# Mutational analysis of an antibody Fv modelled against a CoA-binding protein

The starting design was an antibody Fv placed across several helices and loops of a CoA-binding protein from a Gammaproteobacteria bacterium. All structures and outcomes below are computed predictions, with no laboratory measurement behind them.

Target sequence: MALSVAIIGASHKAQRYAYKAQVMLMDYKHTVFPVSGNGREILGVEGYNSIKQITHPVDTVTFYLNAGLHENIKQDVLSIKPRRIIFNPGTESTKLEQFYQQHGIETLEACTLVMLRTDQFE

Starting design: VH: EVQLQQSGPELVKPGASVKISCKASGYTSTVIEINWMKQSPEKSLEWIGEIVINTGDKTDNQKFKAKATLTVDKSSSTAYMQLKSLTSEDSAVYYCARILPSYWGQGTSVTVSS VL: DIVLTQSPASLAVSLGQRATISCRASESIDFFGVNFLQWYQQKPGQPPKVLIYAASYLESGVPARFSGSGSGTDFSLNIHPVEEDDIAMYFCQQENEEGATFGGGTKLEIK

Backbone model:
Amino acid sequence: MALSVAIIGASHKAQRYAYKAQVMLMDYKHTVFPVSGNGREILGVEGYNSIKQITHPVDTVTFYLNAGLHENIKQDVLSIKPRRIIFNPGTESTKLEQFYQQHGIETLEACTLVMLRTDQFE
Amino acid sequence: EVQLQQSGPELVKPGASVKISCKASGYTSTVIEINWMKQSPEKSLEWIGEIVINTGDKTDNQKFKAKATLTVDKSSSTAYMQLKSLTSEDSAVYYCARILPSYWGQGTSVTVSS
Amino acid sequence: DIVLTQSPASLAVSLGQRATISCRASESIDFFGVNFLQWYQQKPGQPPKVLIYAASYLESGVPARFSGSGSGTDFSLNIHPVEEDDIAMYFCQQENEEGATFGGGTKLEIK
């Protein structure tokens, strides 16, 4: 089943894990909303410089942004009311996970690439 | 099913250039990430670089940056690798591949004979 | 560059027994608990075929007698029971945000 996925910390550089995750998400036919500091188009998909600019429903938010930077935008993430948030390796924060869980949002510490490859993403 | 079809074998003289093609077909995505590898006789594989067909975004292995140039033709879903100033050390089988998920071309043999 | 050292370079194993191939990285490839290390099988005249990805995940369609383990710098490919069809070269390969490197290969033979 296709999901709508916001990628926070998206990258236009092919070697970055966020870029590879966007490639794989698109290969699995998910709708992607890449969010980065400059909001540039990535892999032919419209980019955003803030998660609040996404006017479409978002099921999953996958983070490639460190916890310190994530803390600054947690209210914006909450405002779009995703079903779940994935903390990719190196982005984990117990404090942020507790914050989202208190608002009924599922949190996972997982690698999005591995979840897709192992049929655990949906 | 994704298939990567490479151009045929090349027999070339030292100092020449060769351009190897890798045509992607059977994919359901508009995005194909192509890696290039060199496999010399009796040696392991060496990663040359990667390029995305529909954007031309690439990463080069520094070791090969002067030897190999990666390009794409988006309209034909084809990646290319040009090898220049060929020497006998460039004789090898060259593969194009997508690593994750894994799809490999059949390989292109390049033989540089003096 | 991360150097991958495989051992042994050549291995002869009786049918039905266990083959174990080692891959050691020159520096840790652990990325916060995830190790992007693949194992490939290559038969003469053919391209490599992936067996294991991300250190321990079995590729679809690959027999369960193949398994991978390890983390950080030390990784192993295990084949049990060894079958005649397993005669091949085996390579480990790592990838990170700087690119990919391959081990030197291990030749598996049936004794």
């Amino acid at each position: 089943m296709a999901l709508s996925v916001a990628i926070i910390g998206a990258s236009h550089k092919a070697q970055r894990y966020a870029y590879k995750a966007q490639v794989m998400l698109m290969d699995y036919k998910h709708t992607v909303f890449p969010v980065s500091g400059n909001g540039r188009e990535i892999l032919g998909v419209e980019g955003y410089n803030s998660i609040k600019q996404i006017t479409h429903p978002v099921d999953t938010v996958t983070f490639y942004l460190n916890a310190g930077l994530h803390e600054n935008i947690k209210q914006d993430v909450l405002s779009i009311k995703p079903r779940r948030i994935i903390f990719n390796p190196g982005t984990e924060s117990t404090k942020l996970e507790q914050f989202y869980q208190q608002h009924g949002i599922e949190t996972l510490e997982a690698c999005t690439l591995v979840m897709l490859r192992t049929d655990q993403f949906e | 099913e994704v298939q990567l079809q490479q151009s045929g074998p090349e027999l070339v003289k030292p100092g020449a250039s060769v351009k190897i093609s890798c045509k992607a077909s059977g994919y359901t995505s508009t995005v194909i990430e192509i890696n290039w590898m060199k496999q010399s006789p009796e040696k392991s594989l060496e990663w040359i670089g990667e390029i995305v067909i529909n954007t031309g975004d690439k990463t080069d292995n520094q070791k090969f940056k002067a030897k190999a140039t990666l390009t794409v033709d988006k309209s034909s879903s084809t990646a290319y690798m040009q090898l220049k100033s060929l020497t006998s050390e460039d004789s090898a089988v060259y593969y194009c591949a997508r690593i994750l998920p894994s799809y490999w071309g059949q390989g292109t043999s390049v033989t540089v004979s003096s | 560059d991360i150097v991958l050292t495989q051992s042994p370079a050549s291995l002869a194993v009786s049918l039905g027994q266990r083959a174990t191939i080692s891959c050691r990285a020159s520096e840790s490839i652990d990325f916060f608990g995830v190790n992007f290390l693949q194992w490939y099988q290559q038969k003469p005249g053919q391209p490599p075929k992936v067996l294991i990805y991300a250190a321990s995940y079995l590729e679809s369609g690959v027999p369960a007698r193949f398994s991978g383990s390890g983390s950080g710098t030390d990784f192993s490919l295990n084949i049990h029971p060894v079958e005649e069809d397993d005669i091949a070269m085996y390579f480990c390969q790592q990838e990170n945000e700087e690119g990919a490197t391959f081990g030197g290969g291990t030749k598996l033979e049936i004794k």

Residues are numbered sequentially along each chain, not by an antibody numbering scheme. The heavy chain lay along the target helix bearing Y19, K20, V23 and D27, with heavy-chain E33 and E50 both paired with K20. Light-chain aromatics covered target Y17, P89 and V114, and both chains reached target R117. Each trial mutated the best design so far, termed the template.

## Trial 1

Heavy-chain S102D was combined with light-chain F31Y and E95K. S102 had grazed target R117, F31 had packed against target Y17 and P89, and E95 had brushed Y17. The mutant was predicted to form its complex more readily, and it became the template.

Y31 kept the same packing, D102 made no stable contact, and K95 lay near the like-charged target K20. Heavy-chain D57 gained packing on target Y19, while light-chain F36 lost target L113. These contacts do not readily explain the gain.

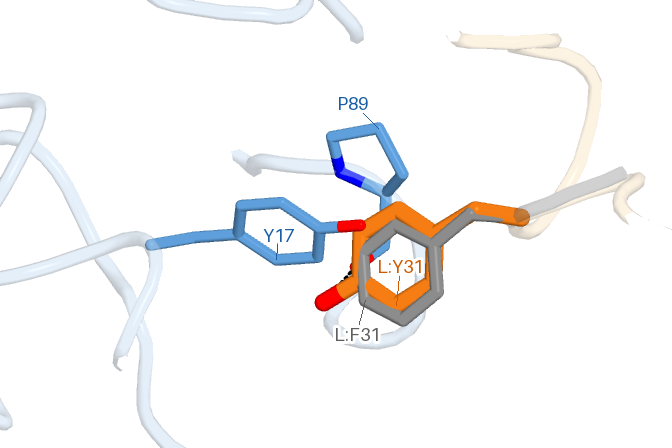
Light-chain F31Y beside target Y17 and P89, with the old side chain gray, the new one orange and target residues blue. Only one of the repeated predictions is pictured each time, with dashes for its possible hydrogen bonds; a bond that most other predictions lack is treated as absent in the text.

## Trial 2

Heavy-chain E50Y, T55W and D57V altered CDR-H2. E50 had formed a salt bridge with target K20, T55 had rested on target L43, and D57 had hydrogen-bonded and packed with target Y19. In terms of predicted binding, this was a large step backward from the template.

No reliable complex emerged. Lost polar contacts or the bulk of tryptophan could have been responsible.

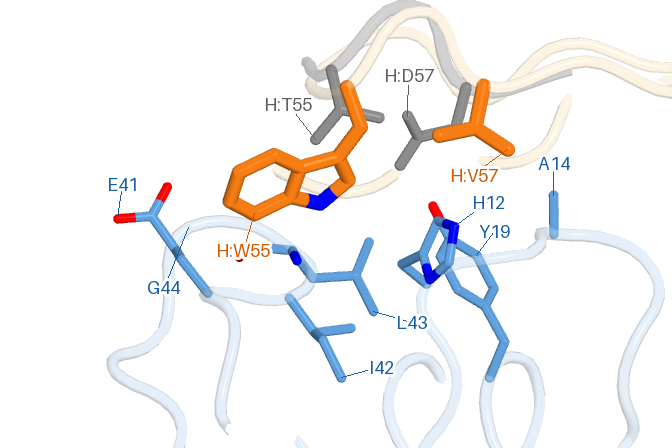
Heavy-chain T55W and D57V, laid onto the template's pose near target Y19 and L43.

## Trial 3

Light-chain N96D replaced a CDR-L3 residue that only skimmed target Y17. The computed verdict was reduced binding, and the template was retained.

D96 touched Y17 just as lightly, so the contacts offer no explanation. Aspartate matches asparagine in size, which suggests that the charge or altered hydrogen bonding was unfavorable.

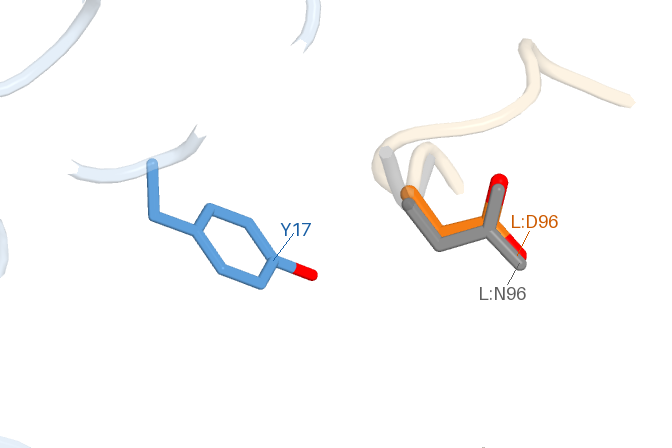
Light-chain N96D beside target Y17.

## Trial 4

Heavy-chain V52I and L100P accompanied light-chain Y57R. V52 had packed against target Y19, L100 against target M24 and R117, and Y57 against target V114 and T118. Modelling suggested that the binder lost much of its affinity.

The variant could not be placed with confidence. Proline may have distorted CDR-H3, or arginine may have suited the largely nonpolar patch near target R117 poorly.

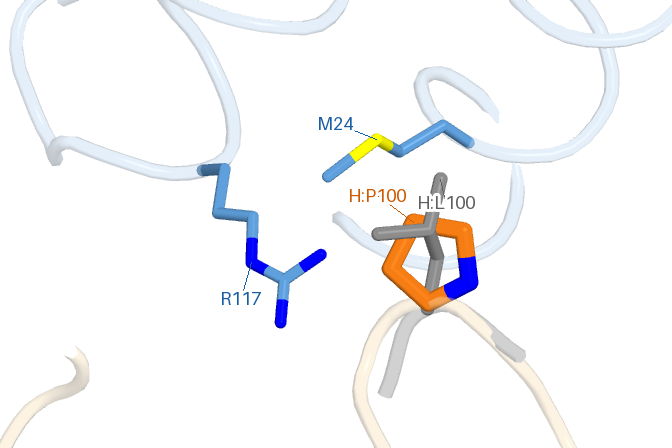
Heavy-chain L100P beside target M24 and R117.

## Trial 5

Heavy-chain D57G was paired with light-chain F36K. D57 had engaged target Y19, and F36 had lain against target Y17 and C111. The variant appeared, by prediction, to bind far less strongly than the template.

Its orientation was unresolved. Glycine removes the side chain that met Y19, and lysine brings charge to a hydrophobic contact, so either could have contributed.

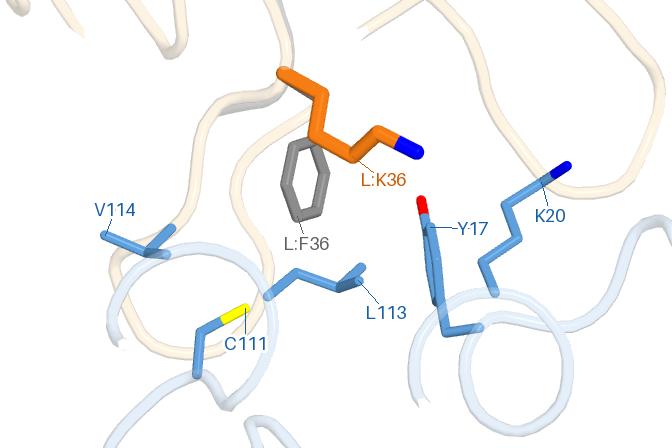
Light-chain F36K, laid onto the template's pose near target Y17, C111 and L113.

## Trial 6

Heavy-chain G56A was introduced with light-chain F32H. G56 had no lasting target contact, whereas F32 had covered target P89 and G90. In essence, the pair pushed predicted binding upward, and both were carried forward.

H32 preserved the packing, light-chain V34 newly reached P89, and A56 remained out of contact. A more polar ring may suit this target loop, or alanine may have steadied CDR-H2; neither was tested alone.

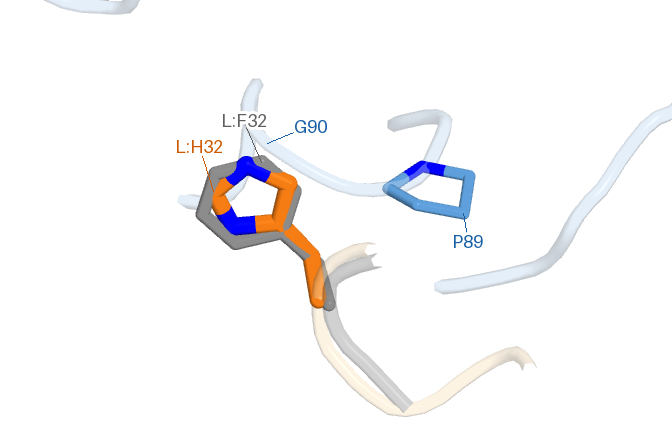
Light-chain F32H beside target P89 and G90.

## Trial 7

Heavy-chain D57N and light-chain Y31L changed the hydrogen-bond partner of target Y19 and the ring lying on target Y17 and P89. The complex was expected to form far less readily.

No dependable pose was found. Asparagine is generally a weaker hydrogen-bond acceptor than aspartate, and leucine lacks a flat aromatic face, so both contacts may have suffered.

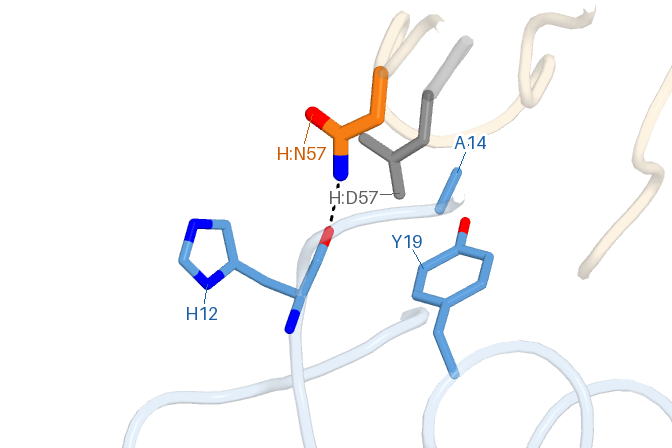
Heavy-chain D57N beside target H12, A14 and Y19.

## Trial 8

Heavy-chain V31P was combined with light-chain Y31I. The valine had packed against target V23 and M26, and the tyrosine against target Y17 and P89. For modelled binding, this was a major setback relative to the template.

The binding mode became uncertain. Proline may have reshaped CDR-H1, and the light chain again lacked its ring at position 31.

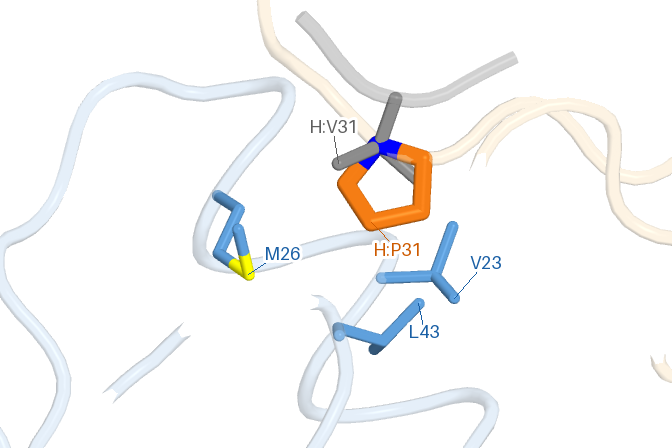
Heavy-chain V31P, laid onto the template's pose near target V23, M26 and L43.

## Trial 9

Light-chain Y53E replaced a framework residue that had packed against target R117 and T118. The predicted verdict was sharply reduced binding.

This single mutation left no credible pose. Although glutamate might seem a natural partner for arginine, light-chain E59 already served R117, and the tyrosine's broad packing surface probably mattered more than another charge.

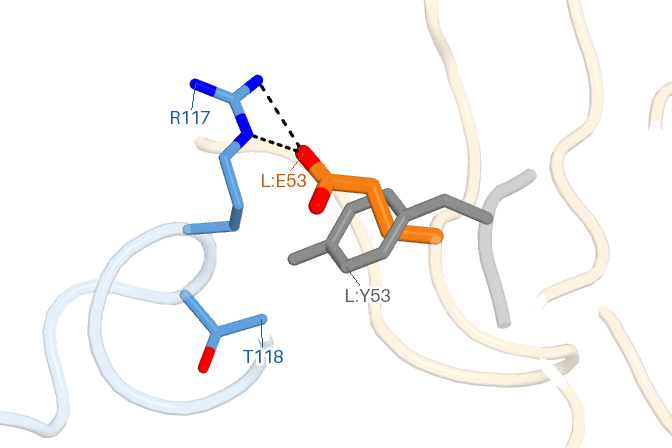
Light-chain Y53E beside target R117 and T118.

## Trial 10

Heavy-chain T59R and P101L joined light-chain Y31A. T59 had rested on target Q15, P101 had no consistent contact, and Y31 had covered target Y17 and P89. Modelling indicated a loss of affinity, so the template stood.

R59 still met Q15 but approached the positive target K20, L101 stayed out of contact, and A31 scarcely reached its partners. Heavy-chain T28 gained packing on target K29, and heavy-chain I99 on target K20 and M24. However, heavy-chain R98 lost its salt bridge to target D27, heavy-chain D57 its packing on target Y19, and light-chain E97 its hydrogen bond to Y17. Repulsion and the missing ring may have shifted the interface.

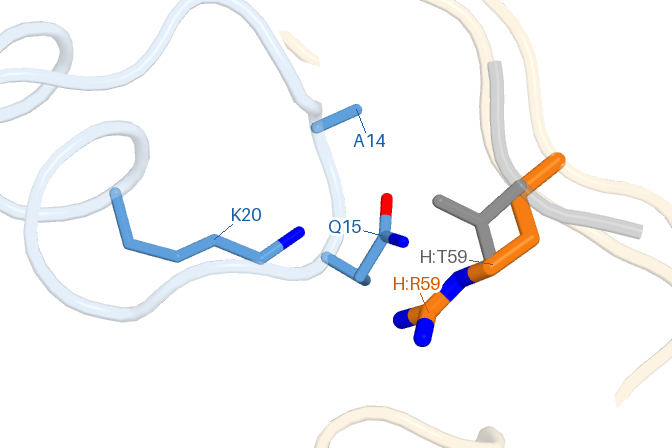
Heavy-chain T59R beside target A14, Q15 and K20.

## Trial 11

Heavy-chain T28Y and T59F were made with light-chain E97M. T28 had a backbone hydrogen bond with target K29, and T59 touched target Q15. E97 had packed along target Q15 to Y17, pairing with R16 and hydrogen-bonding to the Y17 backbone. The variant seemed, in the model, to bind much less strongly than the template.

No convincing complex resulted. Methionine cannot reproduce the polar contacts of E97, though the added rings may also have crowded the interface.

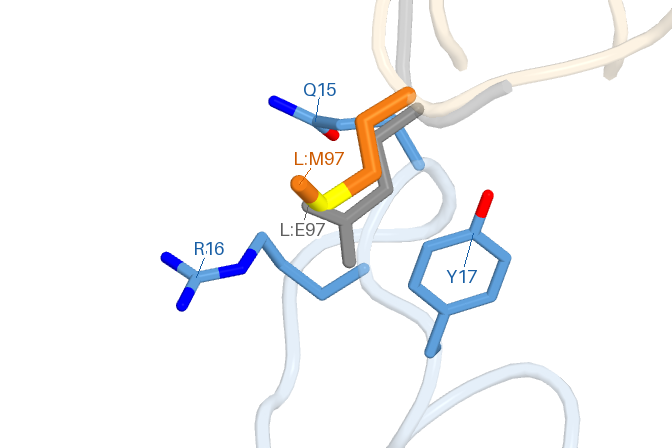
Light-chain E97M beside target Q15, R16 and Y17.

## Trial 12

Heavy-chain E33L replaced a CDR-H1 glutamate that had formed a salt bridge with target K20. The mutation drove predicted binding strongly upward and entered the template.

L33 packed against K20, which kept its salt bridge to heavy-chain E50. Heavy-chain D102 now contacted target R117, although heavy-chain R98 also drew near that like charge. Burying a second carboxylate beside K20 had probably cost more than it returned, whereas leucine could cover the lysine's hydrocarbon stem.

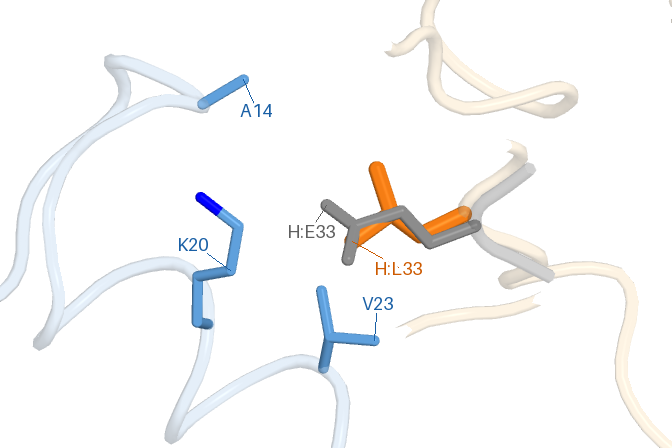
Heavy-chain E33L beside target A14, K20 and V23.

## Trial 13

Heavy-chain Y27V and T55V altered residues that had, respectively, grazed target D27 and packed on target L43. The complex was predicted to form about as readily as before, and neither mutation was kept.

V27 made no stable contact, while V55 still met L43. Valine resembles threonine in shape, so the hydroxyl was apparently dispensable.

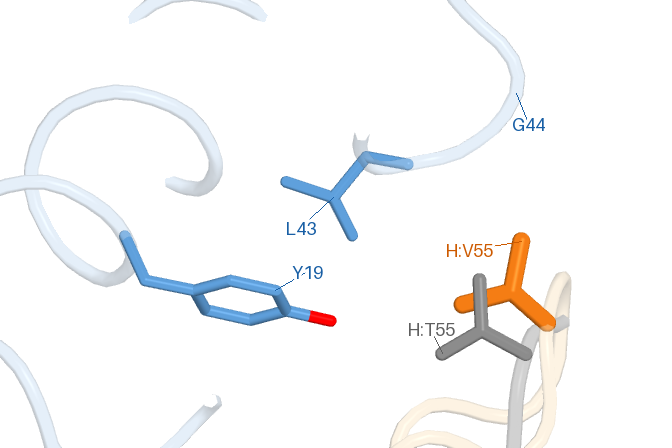
Heavy-chain T55V beside target Y19, L43 and G44.

## Trial 14

Heavy-chain D102P was combined with light-chain Y57T and E97S. D102 had packed and formed a salt bridge with target R117, Y57 had covered target V114 and T118, and E97 had engaged target Q15 to Y17. In predicted binding, this was a long step back from the template.

No pose was well supported. Both acidic partners and an aromatic ring were removed together, so the loss cannot be apportioned.

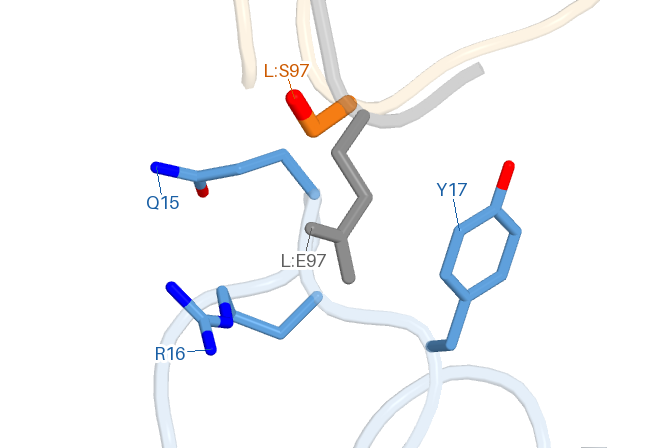
Light-chain E97S beside target Q15, R16 and Y17.

## The final design and the target's preferences

The best design came from trial 12 and carried heavy-chain E33L, G56A and S102D with light-chain F31Y, F32H and E95K. Its modelled interface was confident, and its predicted binding far exceeded that of the start.

Final design: VH: EVQLQQSGPELVKPGASVKISCKASGYTSTVILINWMKQSPEKSLEWIGEIVINTADKTDNQKFKAKATLTVDKSSSTAYMQLKSLTSEDSAVYYCARILPDYWGQGTSVTVSS VL: DIVLTQSPASLAVSLGQRATISCRASESIDYHGVNFLQWYQQKPGQPPKVLIYAASYLESGVPARFSGSGSGTDFSLNIHPVEEDDIAMYFCQQKNEEGATFGGGTKLEIK

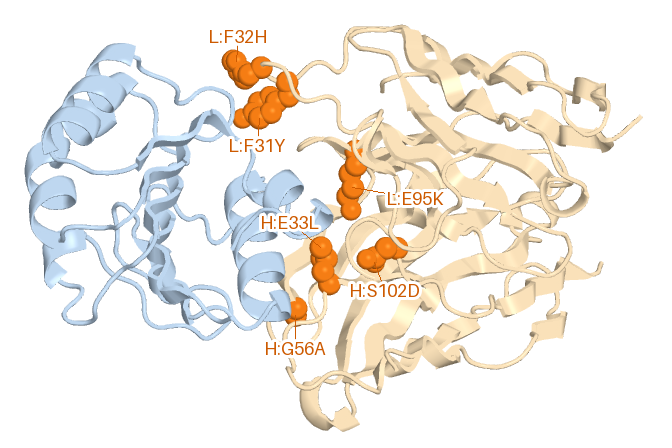
The final complex, with the target pale blue, the binder pale orange and side chains differing from the start as orange spheres.

The predictions most clearly favored leucine at heavy-chain 33 against target K20, with heavy-chain E50 left to pair with the charge. Single mutations also supported tyrosine at light-chain 53, against target R117, and asparagine at light-chain 96.

Evidence from combined mutations was less specific. It favored rings at light-chain 31, 32, 36 and 57 over target Y17, P89 and V114, and compact side chains at heavy-chain 31, 52 and 55 against target V23, Y19 and L43. It also favored acids at heavy-chain 57, light-chain 97 and heavy-chain 102, facing target Y19, R16 and R117 respectively.

The predictions argued against replacing packing aromatics with charged or nonaromatic residues, putting proline at CDR contact positions, and adding acids simply because a basic target residue lies nearby.